Design notes: a minibinder against D,D-heptose 1,7-bisphosphate phosphatase

The target is D,D-heptose 1,7-bisphosphate phosphatase from Verrucomicrobiota, possibly a single domain of it.

Target sequence: MKKAVFIERDGILNEVRVGPKNQIAPLTLEEFKVKEEVEPALRKLKKVGFVLIVTTNQPGLSRGYQSRRELDRMHDILRRCFPLDELMVCPHDEADHCPCRKPRPGLLIEAAFKWHLNLDHSFVISDKWQDAEAARTAGCTSLLLKSPWVGNVHHDFVLADIDAITEKILTLKQQVEFV

Starting design, 66 residues: RRLRDRLYEFFEEMLERSRDPDDKKYFEWFFDIFERRLKDGDDDFNDDYFDYFKKLIERLFFRRRR

Here is the predicted structure of the unmutated complex.
Amino acid sequence: MKKAVFIERDGILNEVRVGPKNQIAPLTLEEFKVKEEVEPALRKLKKVGFVLIVTTNQPGLSRGYQSRRELDRMHDILRRCFPLDELMVCPHDEADHCPCRKPRPGLLIEAAFKWHLNLDHSFVISDKWQDAEAARTAGCTSLLLKSPWVGNVHHDFVLADIDAITEKILTLKQQVEFV
Amino acid sequence: RRLRDRLYEFFEEMLERSRDPDDKKYFEWFFDIFERRLKDGDDDFNDDYFDYFKKLIERLFFRRRR
Repeated sequence: MKKAVFIERDGILNEVRVGPKNQIAPLTLEEFKVKEEVEPALRKLKKVGFVLIVTTNQPGLSRGYQSRRELDRMHDILRRCFPLDELMVCPHDEADHCPCRKPRPGLLIEAAFKWHLNLDHSFVISDKWQDAEAARTAGCTSLLLKSPWVGNVHHDFVLADIDAITEKILTLKQQVEFV
Repeated sequence: RRLRDRLYEFFEEMLERSRDPDDKKYFEWFFDIFERRLKDGDDDFNDDYFDYFKKLIERLFFRRRR
């Protein structure tokens, strides 16, 4: 079985704006700014054999605010900047009651089926409680970036930056592989 | 046996065991996704992985993690 690191897009791989109550994701290519400094951390994870999978909720697709063409262009940029194996999108609104919109675990389960993943030995990197809850439900270990916007949410780890998260994942991987 | 037939059997069993109408809706949705993603002749999808995957689905809908 393979192991994955699932990575939230907004706030982890690209910049977001901060609104009064939430993050505001980019909707146009002009607003889209890649966090290129994350690449060395993802390269380390790739080198040790992880499948790297982006997961993202993009309800603007079903709500009509997000152009599919511009979303595809943003995702092409991400594929050029990062060693990603897959990029998975939930296009649904909350009212659609789909299994794939986080905090539901549908994207993780779909990826497990496609990539033959052991989710109990897989990890989720995010800055959002929805990803941590999806991880808990699916059996993944969650690692969140420390943030003033993340309150008391269920998670396995909170760490200061992507480098600290990467080192923690590498340590946890060694512990699971018992010698 | 083909992976599709084994998947059909598994999801029919899950639907039969389901008591919650919302769970039935999610099983049908997952099955539709997985059927579309199936590739005939995928040698990496062996009995051990299929057993793991069944336990994963059962855990999500009938038993809670601690």

The structures and the effects below were all computed: each outcome reflects how a structure prediction model scored the interface, and none has been tested in the lab.

Round 1 made two mutations in helix 2 of the binder, Y26M and R37Y. Y26 had packed against the target's P99 and R104 and hydrogen-bonded to R104. R37 had lain against the target's E110, F113 and K114, with a salt bridge to E110 but its positive charge close to that of K114. The modelled interface improved, and the double mutant became the running best. M26 kept only P99, while Y37 still touched all three of its neighbors and hydrogen-bonded to E110. Binder R36 also formed a salt bridge with E110. Losing the like charge beside K114 may have helped, but the two mutations were not separated, so neither can claim the gain.

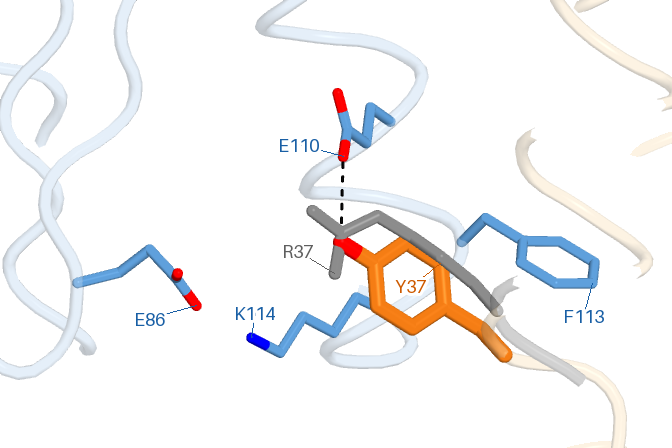
Close-up of R37Y, with the old side chain in gray, the new one in orange and the target's E86, E110, F113 and K114 in blue. Each close-up shows one of several predicted models, with close polar atoms joined by dashes; the text goes by what most predictions agree on, which may be fewer bonds.

Next came Y52Q, in helix 3 of the binder. Y52 had packed on the target's M1 and N118 and hydrogen-bonded to the backbone of L119. This mutation was computed to be strongly unfavorable, and the running best stayed in place. Q52 kept only M1, and nearby Y49 lost its contacts with the target's L117. Glutamine is polar but has no aromatic ring, so the likely cost was the ring's broad contact surface together with the hydrogen bond.

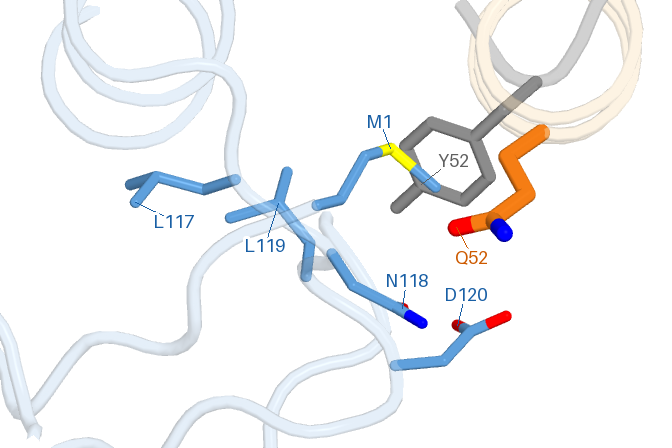
Close-up of Y52Q with the target's M1, L117, N118, L119 and D120.

Round 3 tried L56E, one helical turn further along helix 3. L56 had packed on the target's I109 and L119. The prediction barely moved, and the mutation was not carried forward. E56 lost both greasy contacts and sat near the target's D120, a like charge that would be expected to hurt. Small gains nearby, such as binder I57 reaching I109, may have offset this, but the contacts do not really explain so mild a result.

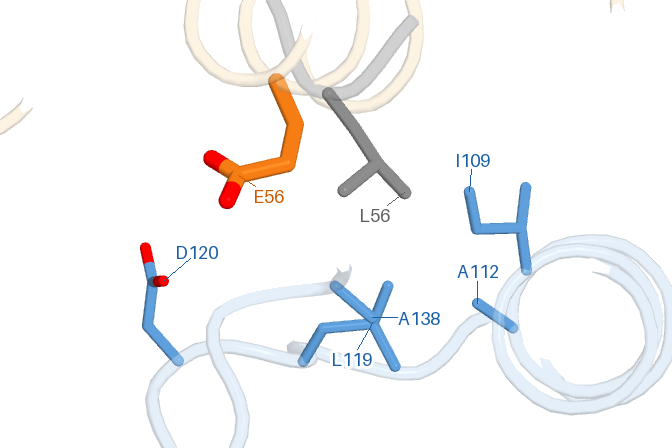
Close-up of L56E with the target's I109, A112, L119, D120 and A138.

R65N followed, in the loose tail after helix 3, where R65 had only grazed the target's R136. Predicted affinity was essentially unchanged, and the running best stood. N65 made no lasting contact with the target. An arginine facing another arginine probably had little to offer, so little was lost with it.

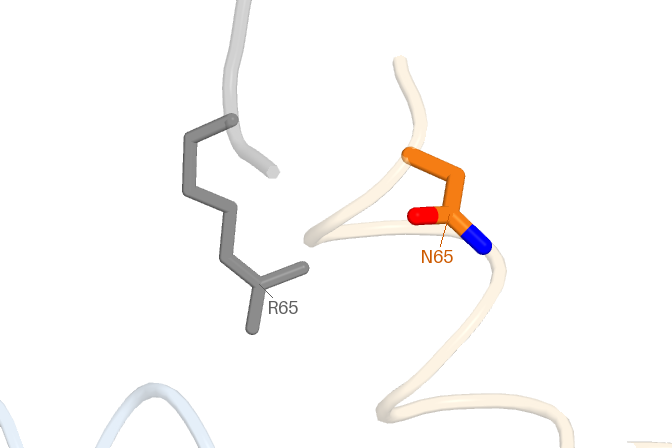
Close-up of R65N, with the old binder laid onto the new pose and no target residue close enough to be drawn.

Round 5 paired F30V in helix 2 with Y49M in helix 3. F30 had packed on the target's I109. Y49 had covered M1, H116 and L117 and hydrogen-bonded to the backbone of A112 and L117. Together the two mutations left the modelled interface about where it was, and they were dropped. V30 now touched the target's F113 instead of I109, while M49 kept M1 and H116 but lost L117 and both hydrogen bonds. Methionine can fill greasy space but cannot replace those hydrogen bonds; why the pair cost so little is not clear from the contacts.

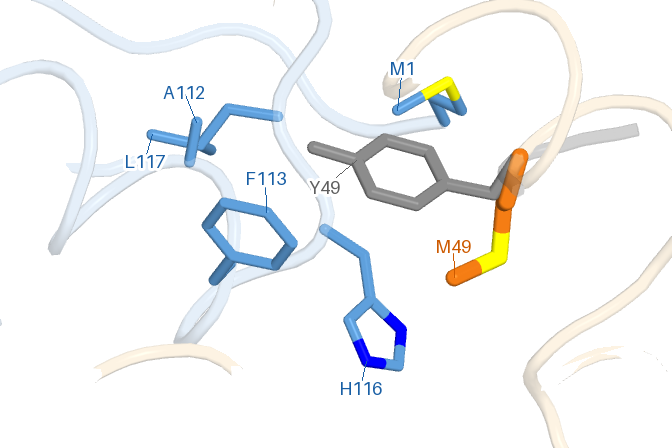
Close-up of Y49M with the target's M1, A112, F113, H116 and L117.

I33S, in helix 2, and L38V, in the loop after it, were then tried together. I33 had packed on the target's E110, and L38 on its F113. The outcome was neutral, so the running best did not change. Both new side chains kept their old partners, although binder D42 lost its hydrogen bond to the target's H116. Valine is a smaller but still greasy stand-in for leucine, and serine may be tolerated beside a charged glutamate.

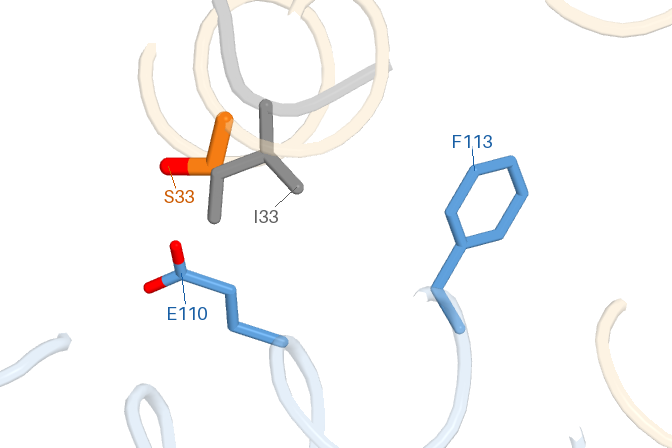
Close-up of I33S with the target's E110 and F113.

Round 7 combined L7I in helix 1 with W29F in helix 2. L7 had packed on the target's F113, and W29 on its P99, C100, G106 and E110. No meaningful change was predicted, and neither mutation was kept. I7 lost its hold on F113, while F29 gave up only E110. Phenylalanine is smaller than tryptophan but still aromatic, which probably let it keep most of that surface.

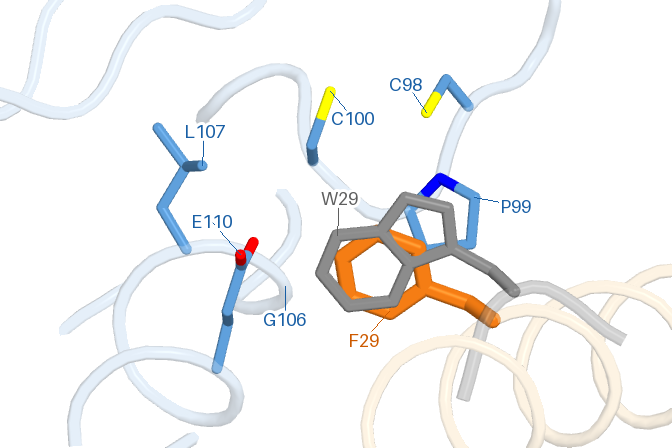
Close-up of W29F with the target's C98, P99, C100, G106, L107 and E110.

Two helix 3 mutations, Y52L and R59L, came next. Y52 held M1, N118 and the backbone of L119 as before, and R59 made a salt bridge with the target's D120 and a hydrogen bond to the backbone of A138. The pair was expected to reduce affinity severely, and the running best was retained. L52 turned to the target's F113 and lost all its former partners, while L59 merely brushed T137 and A138. Leucine can neither hydrogen-bond through its side chain nor pair with an acid, a likely reason for the loss, though the two mutations cannot be weighed separately here.

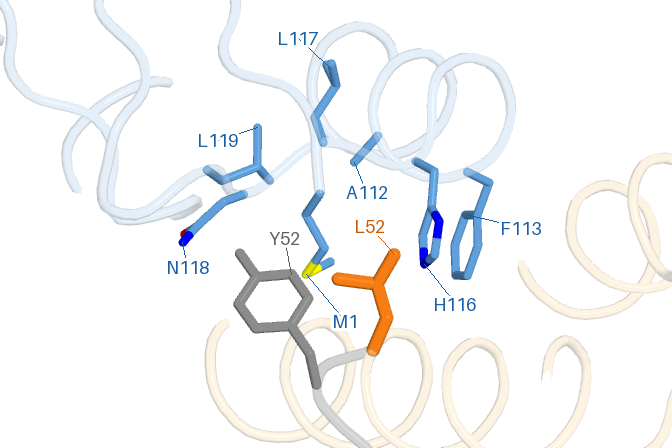
Close-up of Y52L with the target's M1, A112, F113, H116, L117, N118 and L119.

Round 9 returned to the same tyrosine with Y52D, replacing the side chain that reached M1, N118 and the backbone of L119. The modelled interface deteriorated, and the mutation was rejected. D52 touched only M1, and Y49 again lost L117. Aspartate is short, charged and not aromatic, so it probably could not cover the surface that tyrosine did.

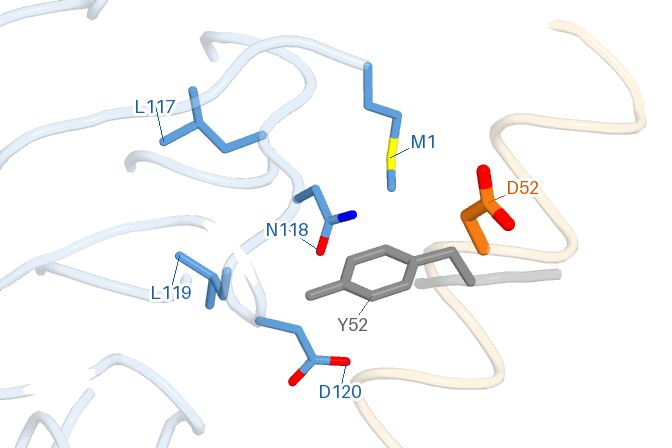
Close-up of Y52D with the target's M1, L117, N118, L119 and D120.

M14Y changed a helix 1 residue that had no steady contact with the target. It was computed to be unfavorable, and the running best survived. Y14 did not reach the target either. Contacts shifted elsewhere, with binder L7 leaving F113 and D42 leaving H116. The bulkier ring may have disturbed the binder's own packing, but the interface contacts do not settle the matter.

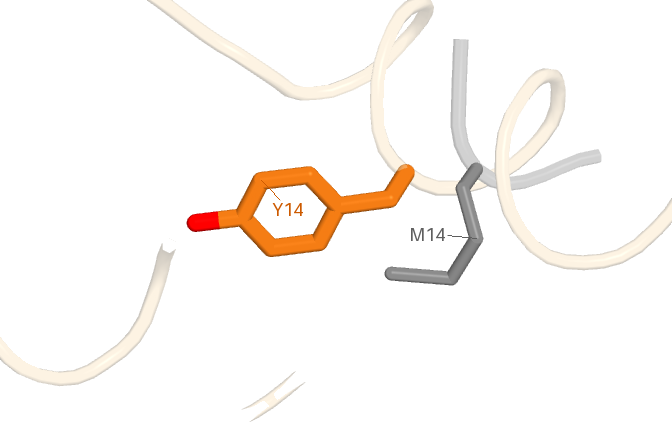
Close-up of M14Y, with no target residue close enough to be drawn.

In round 11 the tail residue R65, which only skimmed the target's R136, became lysine: R65K. Nothing of note changed in the prediction, and the mutation was not adopted. K65 had no steady partner. It kept the positive charge, which is unlikely to find much use next to a target arginine.

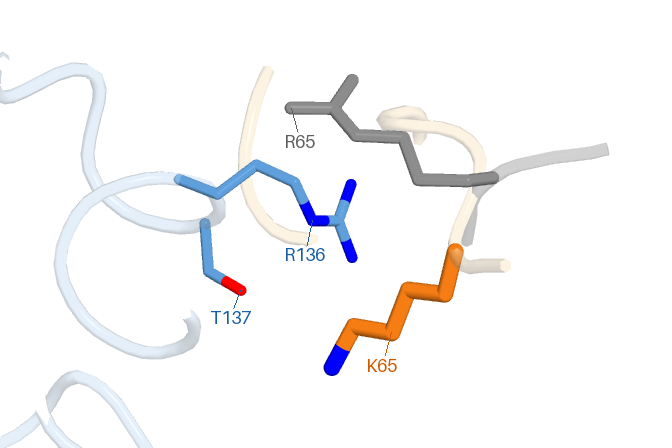
Close-up of R65K with the target's R136 and T137.

L60I altered a helix 3 residue that packed on the target's I109 and T137. This mutation was expected to enhance affinity, and it became the new running best, on top of Y26M and R37Y. I60 kept both partners and added A138. Nearby, M26 reached P105 and G106, and I57 reached I109, while D42 lost its hydrogen bond to H116 and L56 its contact with I109. Isoleucine is as greasy as leucine and of the same size but branches differently, which may have suited this patch better.

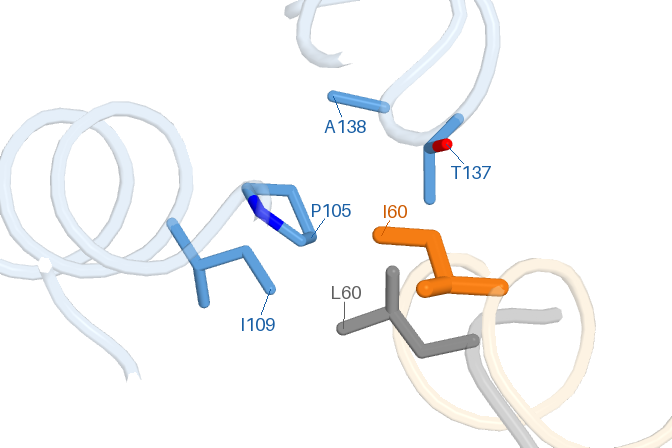
Close-up of L60I with the target's P105, I109, T137 and A138.

Round 13 worked from that new best, pairing D44I, in the loop before helix 3, with Y49M. D44 had only skimmed the target's H116, while Y49 held M1, H116, L117 and the backbone of A112 and L117. The modelled interface deteriorated sharply, and the pair was discarded. I44 now packed on H116, but M49 lost L117 and both hydrogen bonds. The added greasy contact apparently did not make up for what the tyrosine had supplied, though the round does not divide the blame.

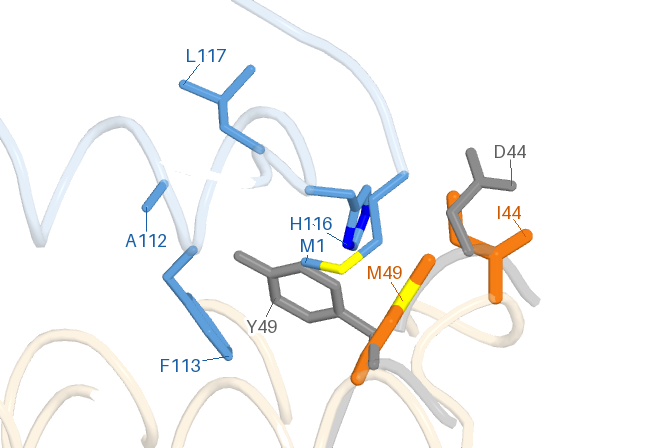
Close-up of Y49M and D44I with the target's M1, A112, F113, H116 and L117.

D44I then appeared with Y52Q. D44 was again at the edge of H116, and Y52 again held M1, N118 and the backbone of L119. A large loss was predicted, leaving the running best untouched. I44 gained no firm contact, and Q52 kept only M1. The loss fits the earlier result for Y52Q alone, so the missing tyrosine is a likely contributor; the share due to D44I is unknown.

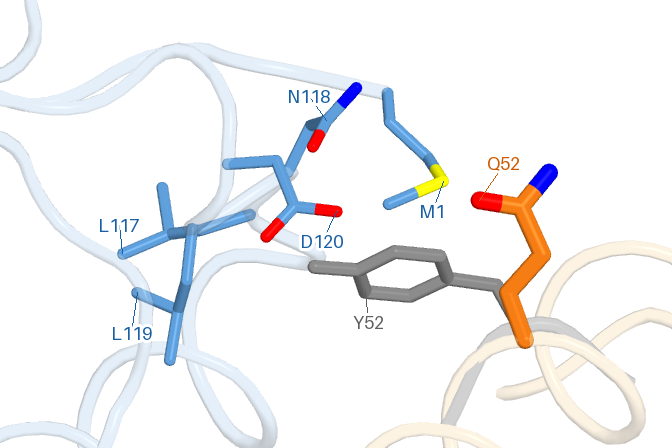
Close-up of Y52Q with the target's M1, L117, N118, L119 and D120.

Round 15 joined D48P, at a helix 3 position without steady target contact, to Y49M, which removed the tyrosine holding M1, H116, L117 and the backbone of A112 and L117. The pair was computed to be unfavorable and was not kept. P48 still touched nothing on the target, and M49 retained only M1 and H116. The lost hydrogen bonds may have mattered, but proline can also disturb a helix, so the cause remains open.

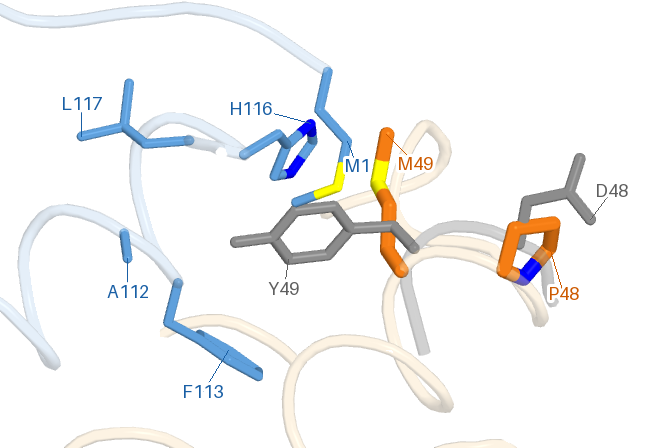
Close-up of Y49M and D48P with the target's M1, A112, F113, H116 and L117.

Y49M was also combined with R65N. Y49 had the same partners as before, and R65 made only slight contact with R136. The pair was expected to reduce affinity greatly, and the running best held. M49 once more kept M1 and H116 alone, and N65 had no steady contact. Since R65N by itself had been neutral in an earlier background, the loss of tyrosine's hydrogen bonds is the likelier cause.

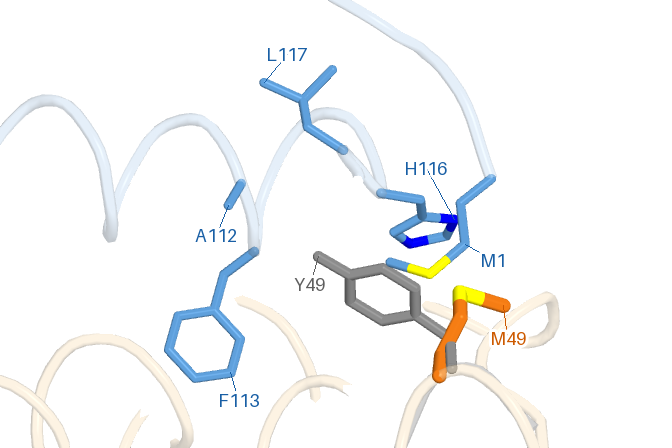
Close-up of Y49M with the target's M1, A112, F113, H116 and L117.

The best design overall was therefore the one from the L60I round, carrying Y26M, R37Y and L60I. Its modelled interface was far better than that of the starting design, and the predicted pose was a confident one.

Final design: RRLRDRLYEFFEEMLERSRDPDDKKMFEWFFDIFERYLKDGDDDFNDDYFDYFKKLIERIFFRRRR

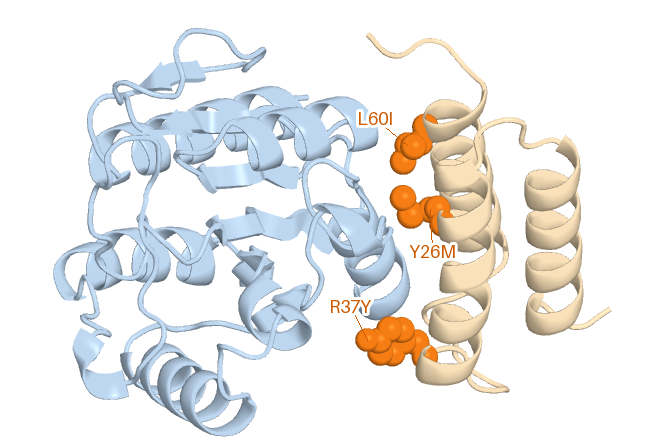
The whole final complex, with the target in pale blue, the binder in pale orange and the side chains that differ from the start as orange spheres.

What the predictions favor is, first, a tyrosine at binder position 52, packing on the target's M1 and N118 and hydrogen-bonding to the backbone of L119. Glutamine and aspartate there were each unfavorable alone, and leucine failed alongside R59L. Tyrosine also looks best at 49, against M1, H116 and L117: methionine lost out in three pairings but was neutral alongside F30V, so that lesson is less firm.

The target's I109, T137 and A138 form a greasy patch that suited isoleucine at position 60. Around E110, F113 and K114, a tyrosine at 37 that can hydrogen-bond to the glutamate was part of a favorable pair, with methionine at 26 near P99; their separate merits are unknown. An aromatic residue at 29 seems enough to cover P99, C100 and G106. R59, which pairs with D120, is worth keeping, though it was never tested alone.

Some positions appear forgiving: 56 accepted glutamate, and 65, beside R136, accepted asparagine or lysine. The things to avoid are replacing Y52, trading Y49 for a side chain that cannot hydrogen-bond, and assuming that residues away from the target are free to change, since M14Y was unfavorable without touching it.